The target is a YecA family protein from Pseudomonas: MAYNISNDALTDEQLDYVEEILGQYASETSIGSISELDGFFAAIVSGPQAIAFDDWYAALWGGPDQLPVFKDDKQFQKFFDLLIQHMNQLAMLLEEDFENFAPIFNLFDDEEVVSVEDWCYGYERGVVVGGSWLDMPDQEQDLLALITLHTQGVDLLKRDGSGEELDAEEAMEMIQMAAIRLHQYWFERRPSNTPAIAETKTGRNDPCPCGSGKKFKQCCLH

The starting design is a 63-residue minibinder: SIQEIIEALKAILKTLRKLIKKALMEGAPPEVFHALVEQYQQAYAALLEAIEDSGGKFKIRKR

Predicted complex (target, then binder):
């Protein structure tokens, strides 16, 4: 478990908190929903190399020049802890219990429409951070295409209470299966002692990534 | 009509999703899997174009 943080599933309240923070500091370049974040972390923990906090955290906001300055150290610390917990859970599921891996897709209650787009956008962003996915054989490139195609953005999938338009479940399952297979491809090719989540490149005495100017160990590092 | 084209493309995509899922579960030959993925990409692009041409009967969201 990275950073000595739990790998328990986040509760609905914890997911709501994370999404609230994403919205509070939202920009044109940032991840804006829990669905996008979930897809992003799924790719980050699945790739050929463990990705340092500094790299994926910057990518979450759209680059190192886009990092927000949190108004409250405790707000950032709770956000950080929940992000790592969610990553730890995804890594455990994909490595040890992939039958229980379940992408978090958006559901728009007013229209009963499932959107896979945000999840797939997040996954694609994570692939870019991870690099080297272009070296995959044709079959794994086809698996990736099943996810990245859905970044083109048509919410045509209905969650059907009547059973007559059940297309959403098959699309979600296809994306889920592709993500599981891509994780397995890289997992089998990583050195046996490679962690899914790398330690930070930021030293304990370096400025905190939260933007406060405090030392990392005094602000947000556990 | 454009609406008939949209419904046909939706049916094609539904069928292709089932075939791709089956191919993943059963380990289809790589060339068969690739052909299914290519057909899916083509049908998906055609559906997006048809929806744009229909004048917005369905909501389209981009991020």
């Amino acid at each position: 478990m990275a950073y000595n943080i739990s790998n328990d599933a986040l509760t609905d309240e914890q997911l709501d908190y994370v999404e609230e923070i994403l919205g509070q500091y939202a920009s044109e370049t940032s991840i804006g929903s829990i669905s996008e974040l979930d897809g992003f972390f799924a790719a980050i923990v699945s790739g050929p190399q463990a990705i340092a906090f500094d790299d994926w955290y910057a990518a979450l906001w759209g680059g190192p020049d886009q990092l927000p300055v949190f108004k409250d150290d405790k707000q950032f610390q709770k956000f950080f802890d929940l992000l790592i917990q969610h990553m730890n859970q995804l890594a455990m599921l994909l490595e040890e219990d992939f039958e229980n891996f379940a992408p978090i897709f958006n559901l728009f209650d007013d229209e009963e429409v499932v959107s896979v787009e945000d999840w797939c956008y997040g996954y694609e962003r994570g692939v870019v951070v991870g690099g080297s996915w272009l070296d995959m054989p044709d079959q794994e490139q086809d698996l990736l295409a099943l996810i990245t195609l859905h970044t083109q953005g048509v919410d045509l999938l209905k969650r059907d209470g009547s059973g007559e338009e059940l297309d959403a479940e098959e699309a979600m399952e296809m994306i889920q299966m592709a993500a599981i297979r891509l994780h397995q491809y890289w997992f089998e090719r990583r050195p046996s002692n490679t962690p899914a989540i790398a330690e930070t490149k930021t030293g304990r005495n370096d400025p905190c990534p939260c933007g406060s100017g405090k030392k990392f160990k005094q602000c947000c590092l556990h | 009509s454009i609406q008939e084209i949209i419904e046909a493309l939706k049916a094609i995509l539904k069928t292709l999703r089932k075939l791709i899922k089956k191919a993943l579960m059963e380990g289809a030959p790589p060339e068969v899997f690739h052909a299914l993925v290519e057909q899916y990409q083509q049908a998906y692009a055609a559906l997006l174009e048809a929806i744009e041409d229909s004048g917005g009967k369905f909501k389209i969201r981009k991020r």

The site is mostly helical, with the target's hydrophobic Leu146, Leu149, Met174 and Met177 lying among acidic residues such as Asp142, Glu170 and Glu173. The binder lays two helices across it, the first mainly along target residues 167 to 181 and the second along 139 to 156. All structures here are modelled, so every effect on binding is a prediction rather than a measurement.

Step 1, I20V + H34N + R63T, is predicted to weaken binding. In the starting binder, Ile20 rests on the target's Leu146 and Met174, His34 hydrogen-bonds to its Asp142, and Arg63 touches its Asp118. Valine may fill the hydrophobic patch less well, but the variant cannot be placed reliably, so the cause stays open.

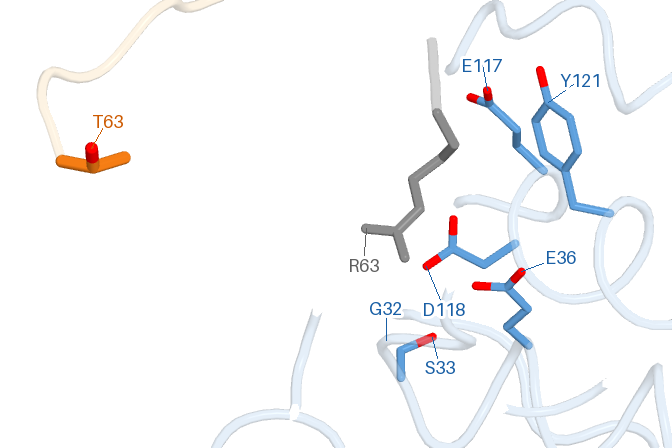
R63T laid onto the earlier pose near target Glu117 and Asp118, with the old side chain gray, the new one orange and target residues blue. In every panel, a dashed line is a polar contact in that particular model; some don't hold up in repeat predictions, and the text doesn't count them.

The calculation also disfavors step 2, L24Q + I51L + K59N. The binder's Leu24 sits against target Met177, while its Ile51 and Lys59 only graze the surface. No dependable model of the new complex emerges, though putting polar glutamine at a hydrophobic contact is a plausible cost.

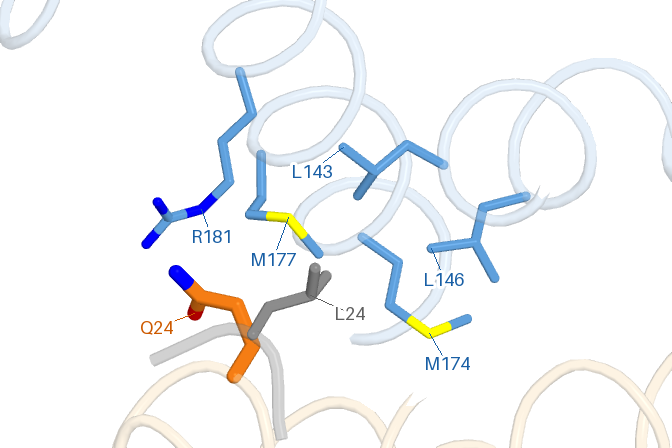
L24Q near the target's Met174, Met177 and Arg181.

Step 3, V37N + Y40S + R63V, is expected to reduce affinity. Binder Val37 covers target Asp142 and Leu146, and binder Tyr40 covers Leu149 and Met174. Small polar replacements would probably leave that largely greasy surface poorly covered, although their positions are uncertain.

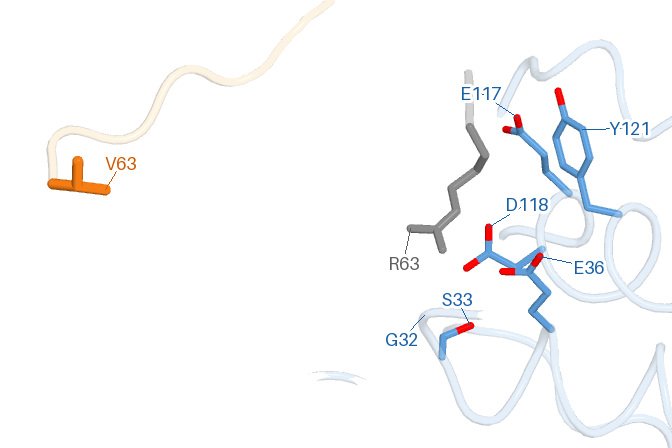
R63V laid onto the earlier pose, near target Glu117, Asp118 and Tyr121.

With V37I + Y44M + L48Q in step 4, the modelled interaction gets weaker, and the start remains the running best. The binder gives up the Tyr44 ring, which lies on target Leu149 and Gln152, and the leucine that meets target Val154. Without a trustworthy pose, those losses cannot be separated from the added bulk at position 37.

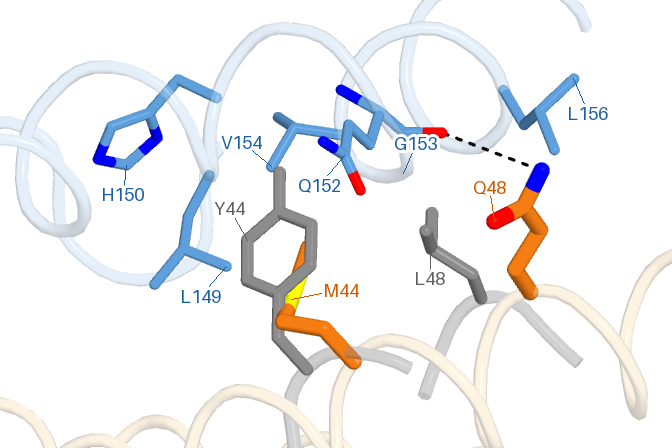
Y44M + L48Q beside target Leu149, Gln152 and Val154.

Step 5, L13I + G27N + D53E, is predicted to strengthen binding greatly. None of the old residues holds a steady contact. Now the binder's Ile13 nestles against target Leu166, and Asn27, in the loop between the helices, hydrogen-bonds to target Arg181. Binder Glu53 stays out of contact. Elsewhere, binder Arg17 gains a hydrogen bond to the Leu166 backbone, and Tyr40 reaches target Leu146. Ile13 and Asn27 look like the contributors, but neither is tested alone. All three replacements carry forward.

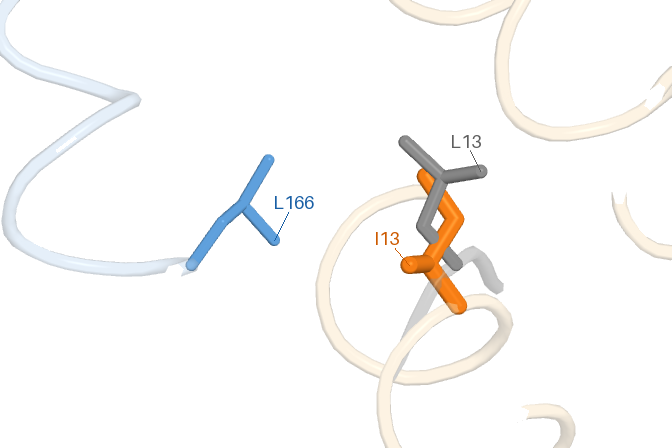
L13I next to the target's Leu166.

In step 6, L24Q + N27E + E52P is strongly disfavored against this new running best. It alters the binder's contacts with target Met177, Arg181 and Leu156, and yields no reliable pose. Glutamine again removes a hydrophobic side chain, while proline, which lacks the backbone hydrogen a helix needs, may distort the second helix.

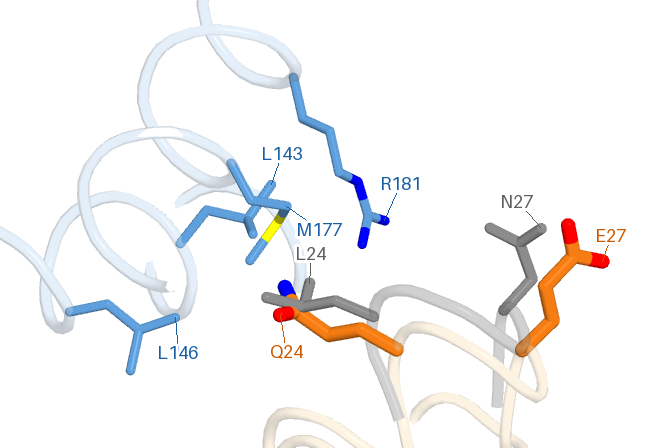
L24Q + N27E near target Met177 and Arg181.

Step 7, E7K + R17M, leaves predicted binding about the same and is not kept. Binder Lys7 removes a like-charge pairing with target Glu165 and touches Ser162 and Glu164. Met17 loses arginine's hydrogen bond to the target backbone but lies along Glu170, Ala171 and Met174. The binder's Lys10 and Lys14 lose polar contacts as its Arg63 gains salt bridges, so gains and losses may cancel.

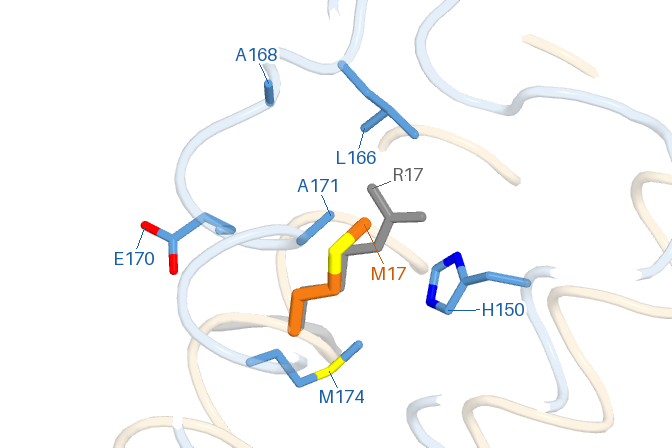
R17M among target Leu166, Glu170, Ala171 and Met174.

Expected affinity hardly moves in step 8, K18N + L24I + M25Y, and the running best stands. Binder Ile24 preserves the packing on target Met177 and Arg181, keeps its backbone hydrogen bond to Arg181, and adds Leu143. Asn18 and Tyr25 merely brush the target. This suggests that position 24 accepts another aliphatic side chain, and that the old contacts at 18 and 25 contribute little.

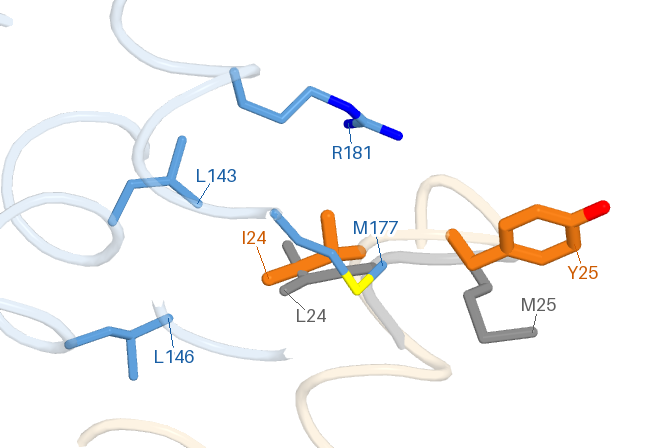
L24I + M25Y facing target Leu143, Met177 and Arg181.

Step 9, I13L + L24E + F33P, makes the modelled interaction much weaker. It undoes the isoleucine that meets target Leu166, puts a charge beside Met177, and swaps the ring covering Gln139, Asp142, Leu143 and Leu146 for a proline within a helix. Any of these could hurt, and the complex is too uncertain to say which does.

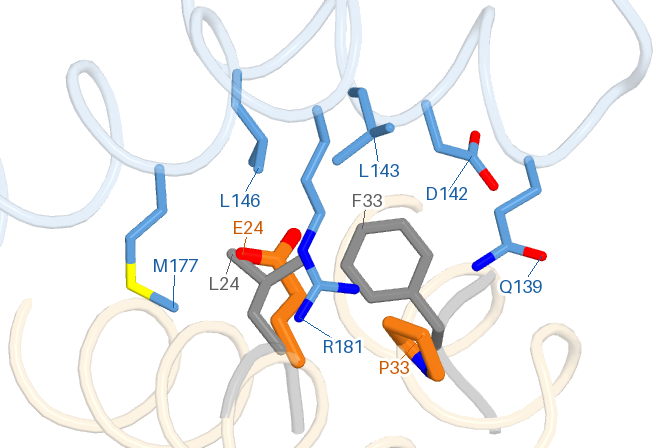
L24E + F33P laid onto the earlier pose, near target Leu143, Leu146 and Met177.

The calculation is essentially indifferent to step 10, K18L + M25E, which is set aside. Binder Leu18 has only a glancing contact with target Glu170, and Glu25 leans on target Met177 as methionine does. Both positions again appear permissive.

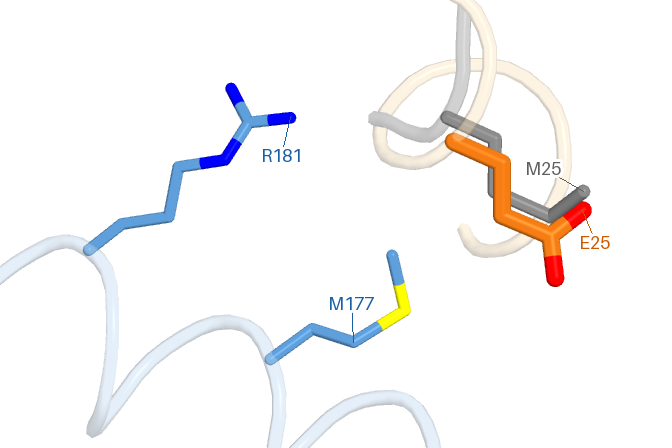
M25E beside target Met177 and Arg181.

Step 11, F33L + I60K, is expected to enhance affinity by a large margin. Binder Leu33 only skims target Gln139 and Leu143, where phenylalanine packs broadly, and position 60 has no steady contact before or after. The direct contacts therefore do not explain the gain. New ones appear elsewhere, however: binder Pro30, Tyr40 and Lys21 meet target Gln139, His150 and Met177, respectively. Perhaps the smaller side chain lets the helices settle better. Both replacements join the running best.

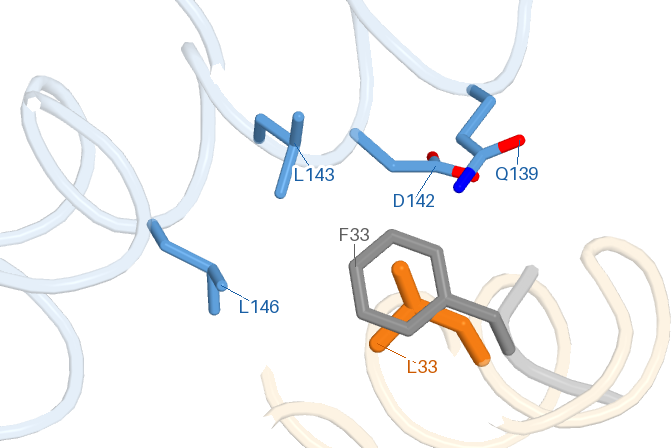
F33L with target Gln139, Asp142, Leu143 and Leu146.

Step 12, R17I + V37N + Q41I, is predicted to weaken binding sharply. Binder Ile17 keeps much of arginine's packing but loses its hydrogen bond to the target's Asp167 backbone, and position 41 remains marginal. Binder Asn37 adds a hydrogen bond to the Asp142 backbone, yet presses a polar amide against target Leu146. Since methionine is tolerated at 17, the likelier costs are burying that amide or the branched shape of Ile17.

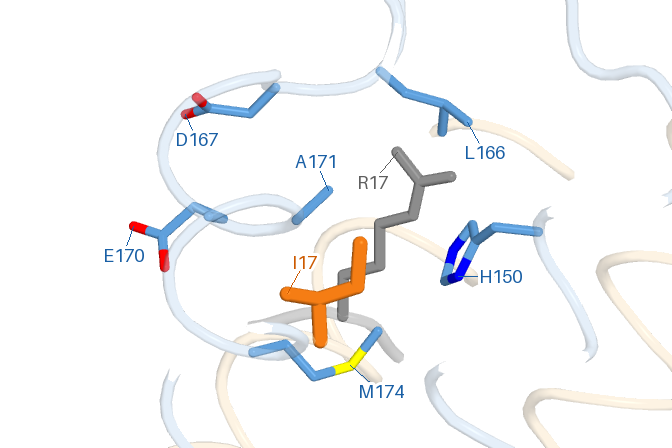
R17I near target Asp167, Glu170, Ala171 and Met174.

After R17K + K18Q + K21T in step 13, the modelled interaction is about as strong as before, so nothing carries forward. Binder Lys17 hydrogen-bonds to the target's Leu166 backbone and retains most of the packing, while Gln18 hydrogen-bonds to target Glu170. Thr21 gives up salt bridges to target Glu170 and Glu173, which seem either dispensable or compensated.

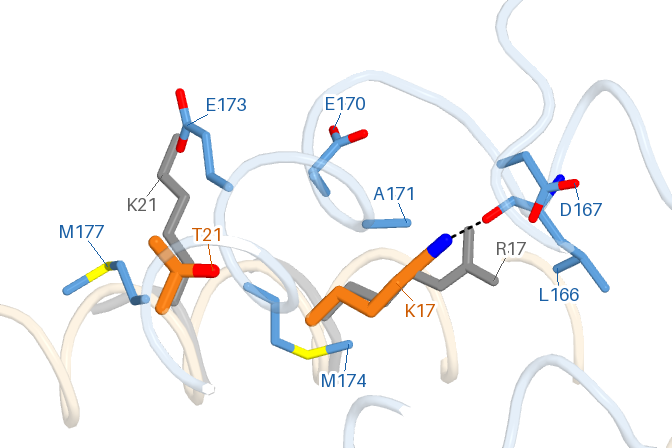
R17K + K21T alongside target Leu166, Glu170 and Glu173.

Step 14, V37Y + Q41M, is heavily disfavored by the calculation. Binder Val37 fits against target Asp142 and Leu146, whereas Gln41 scarcely reaches the target's Ala145 and Leu149. Tyrosine may be too large for valine's space, though there is no credible pose to confirm it.

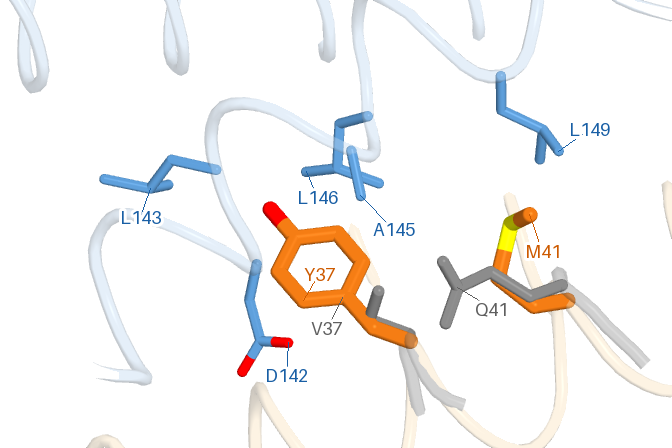
V37Y + Q41M laid onto the earlier pose, near target Asp142, Leu146 and Leu149.

In step 15, V37M + Y44H + E52G is expected to reduce affinity substantially. Binder Met37 keeps valine's partners and adds target Ala145. His44 touches target Leu149 and Val154 but loses tyrosine's packing on Gln152 and Leu157, along with its hydrogen bond to the Gln152 backbone. Gly52 lets go of target Leu156 and may loosen the helix. The binder shifts and its Lys10 loses polar contacts, suggesting a poorer fit overall.

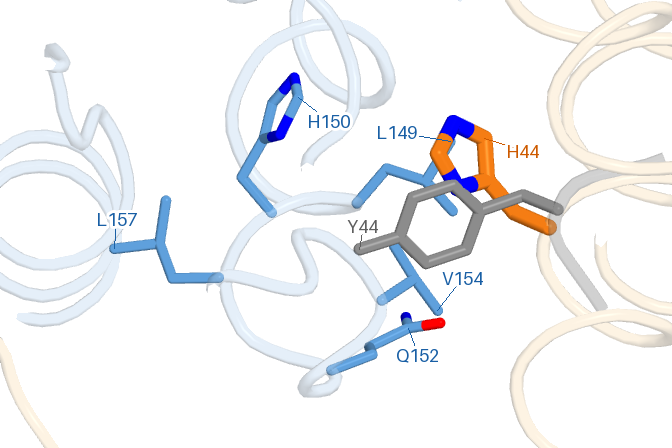
Y44H among target Leu149, Gln152, Val154 and Leu157.

Step 16, K57L + R61K, has no clear effect on predicted binding and is not retained. Neither binder position holds a steady target contact before or after, which probably explains the tolerance. Elsewhere, binder Lys14 gains a salt bridge to target Glu165, while Lys59 approaches the target's like-charged Arg159.

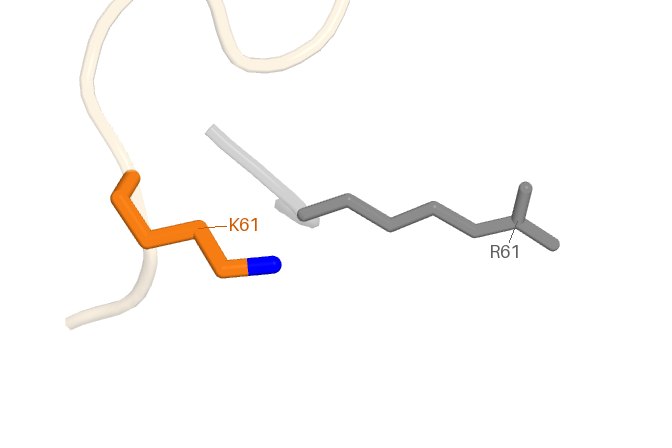
R61K with the old binder laid onto the new pose and no target residue close enough to draw.

Expected affinity also stays level with K14N + H34K in step 17, leaving the running best unchanged. Binder Asn14 still touches target Leu166 and hydrogen-bonds to the backbone of Asp167 in place of Glu165. Lys34 trades a hydrogen bond to target Asp142 for a salt bridge to Asp138. These look like even exchanges of polar contacts.

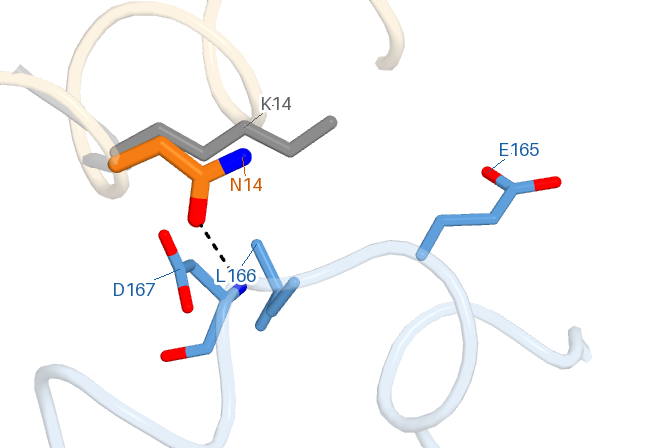
K14N beside target Glu165, Leu166 and Asp167.

Step 18, Y40L + Y44T, is predicted to weaken binding. Binder Tyr40 spans target Leu146, Leu149, His150 and Met174 and hydrogen-bonds to His150, but leucine keeps only Leu149. Thr44 touches target Leu149 and Val154, losing Gln152 and Leu157, and the binder shifts. The smaller side chains apparently cannot match tyrosine's combination of a broad ring and a far-reaching hydroxyl.

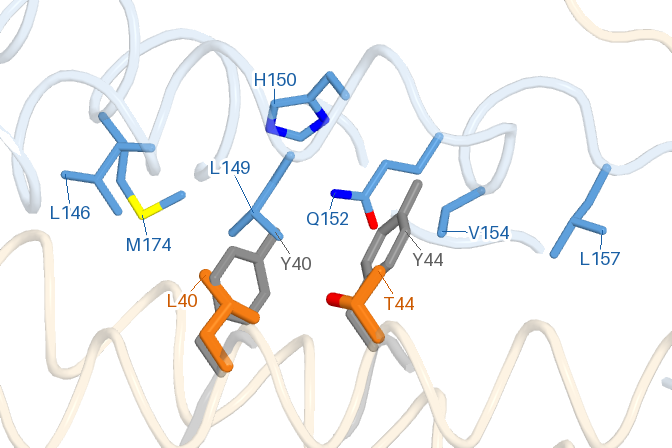
Y40L + Y44T facing target Leu146, Leu149, His150 and Gln152.

The best-ranked design overall is the one from step 11. It carries L13I + G27N + F33L + D53E + I60K, has a confidently modelled interface, and is strongly favored over the start: SIQEIIEALKAIIKTLRKLIKKALMENAPPEVLHALVEQYQQAYAALLEAIEESGGKFKKRKR

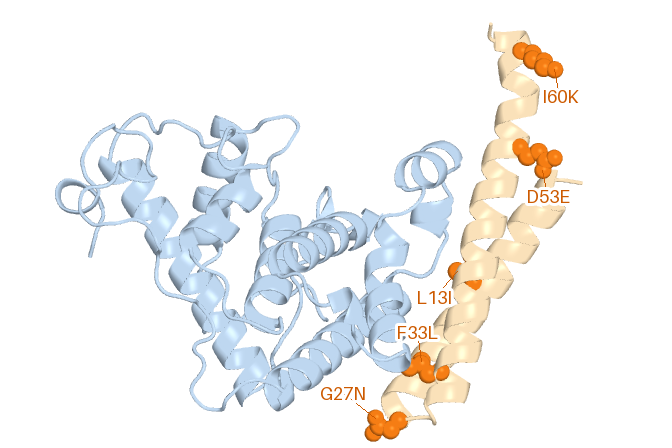
The whole final complex, with the target pale blue, the binder pale orange and side chains that differ from the start as orange spheres.

Against this target, the predictions favor a hydrophobic binder face with hydrogen bonds at its edges. On the first helix, that means Ile13 against target Leu166, Ile20 against Leu146 and Met174, and leucine or isoleucine at 24 against Met177, followed by a loop asparagine at 27 that reaches target Arg181. On the second, they favor leucine at 33, compact valine at 37, and tyrosines at 40 and 44 that cover target Leu149 while hydrogen-bonding to His150 and the Gln152 backbone. Because the replacements come in groups, each individual preference is an inference.

There is more freedom at binder positions 7, 14, 18, 21, 25, 57 and 61. Position 34 accepts histidine or lysine, and 17 accepts a long, flexible arginine, lysine or methionine. Extra salt bridges bring no consistent predicted gain, despite the acidic surface. The calculations argue against polar or charged residues at 24, larger or more polar ones at 37, smaller substitutes for the tyrosines, and proline or glycine introduced into the second helix.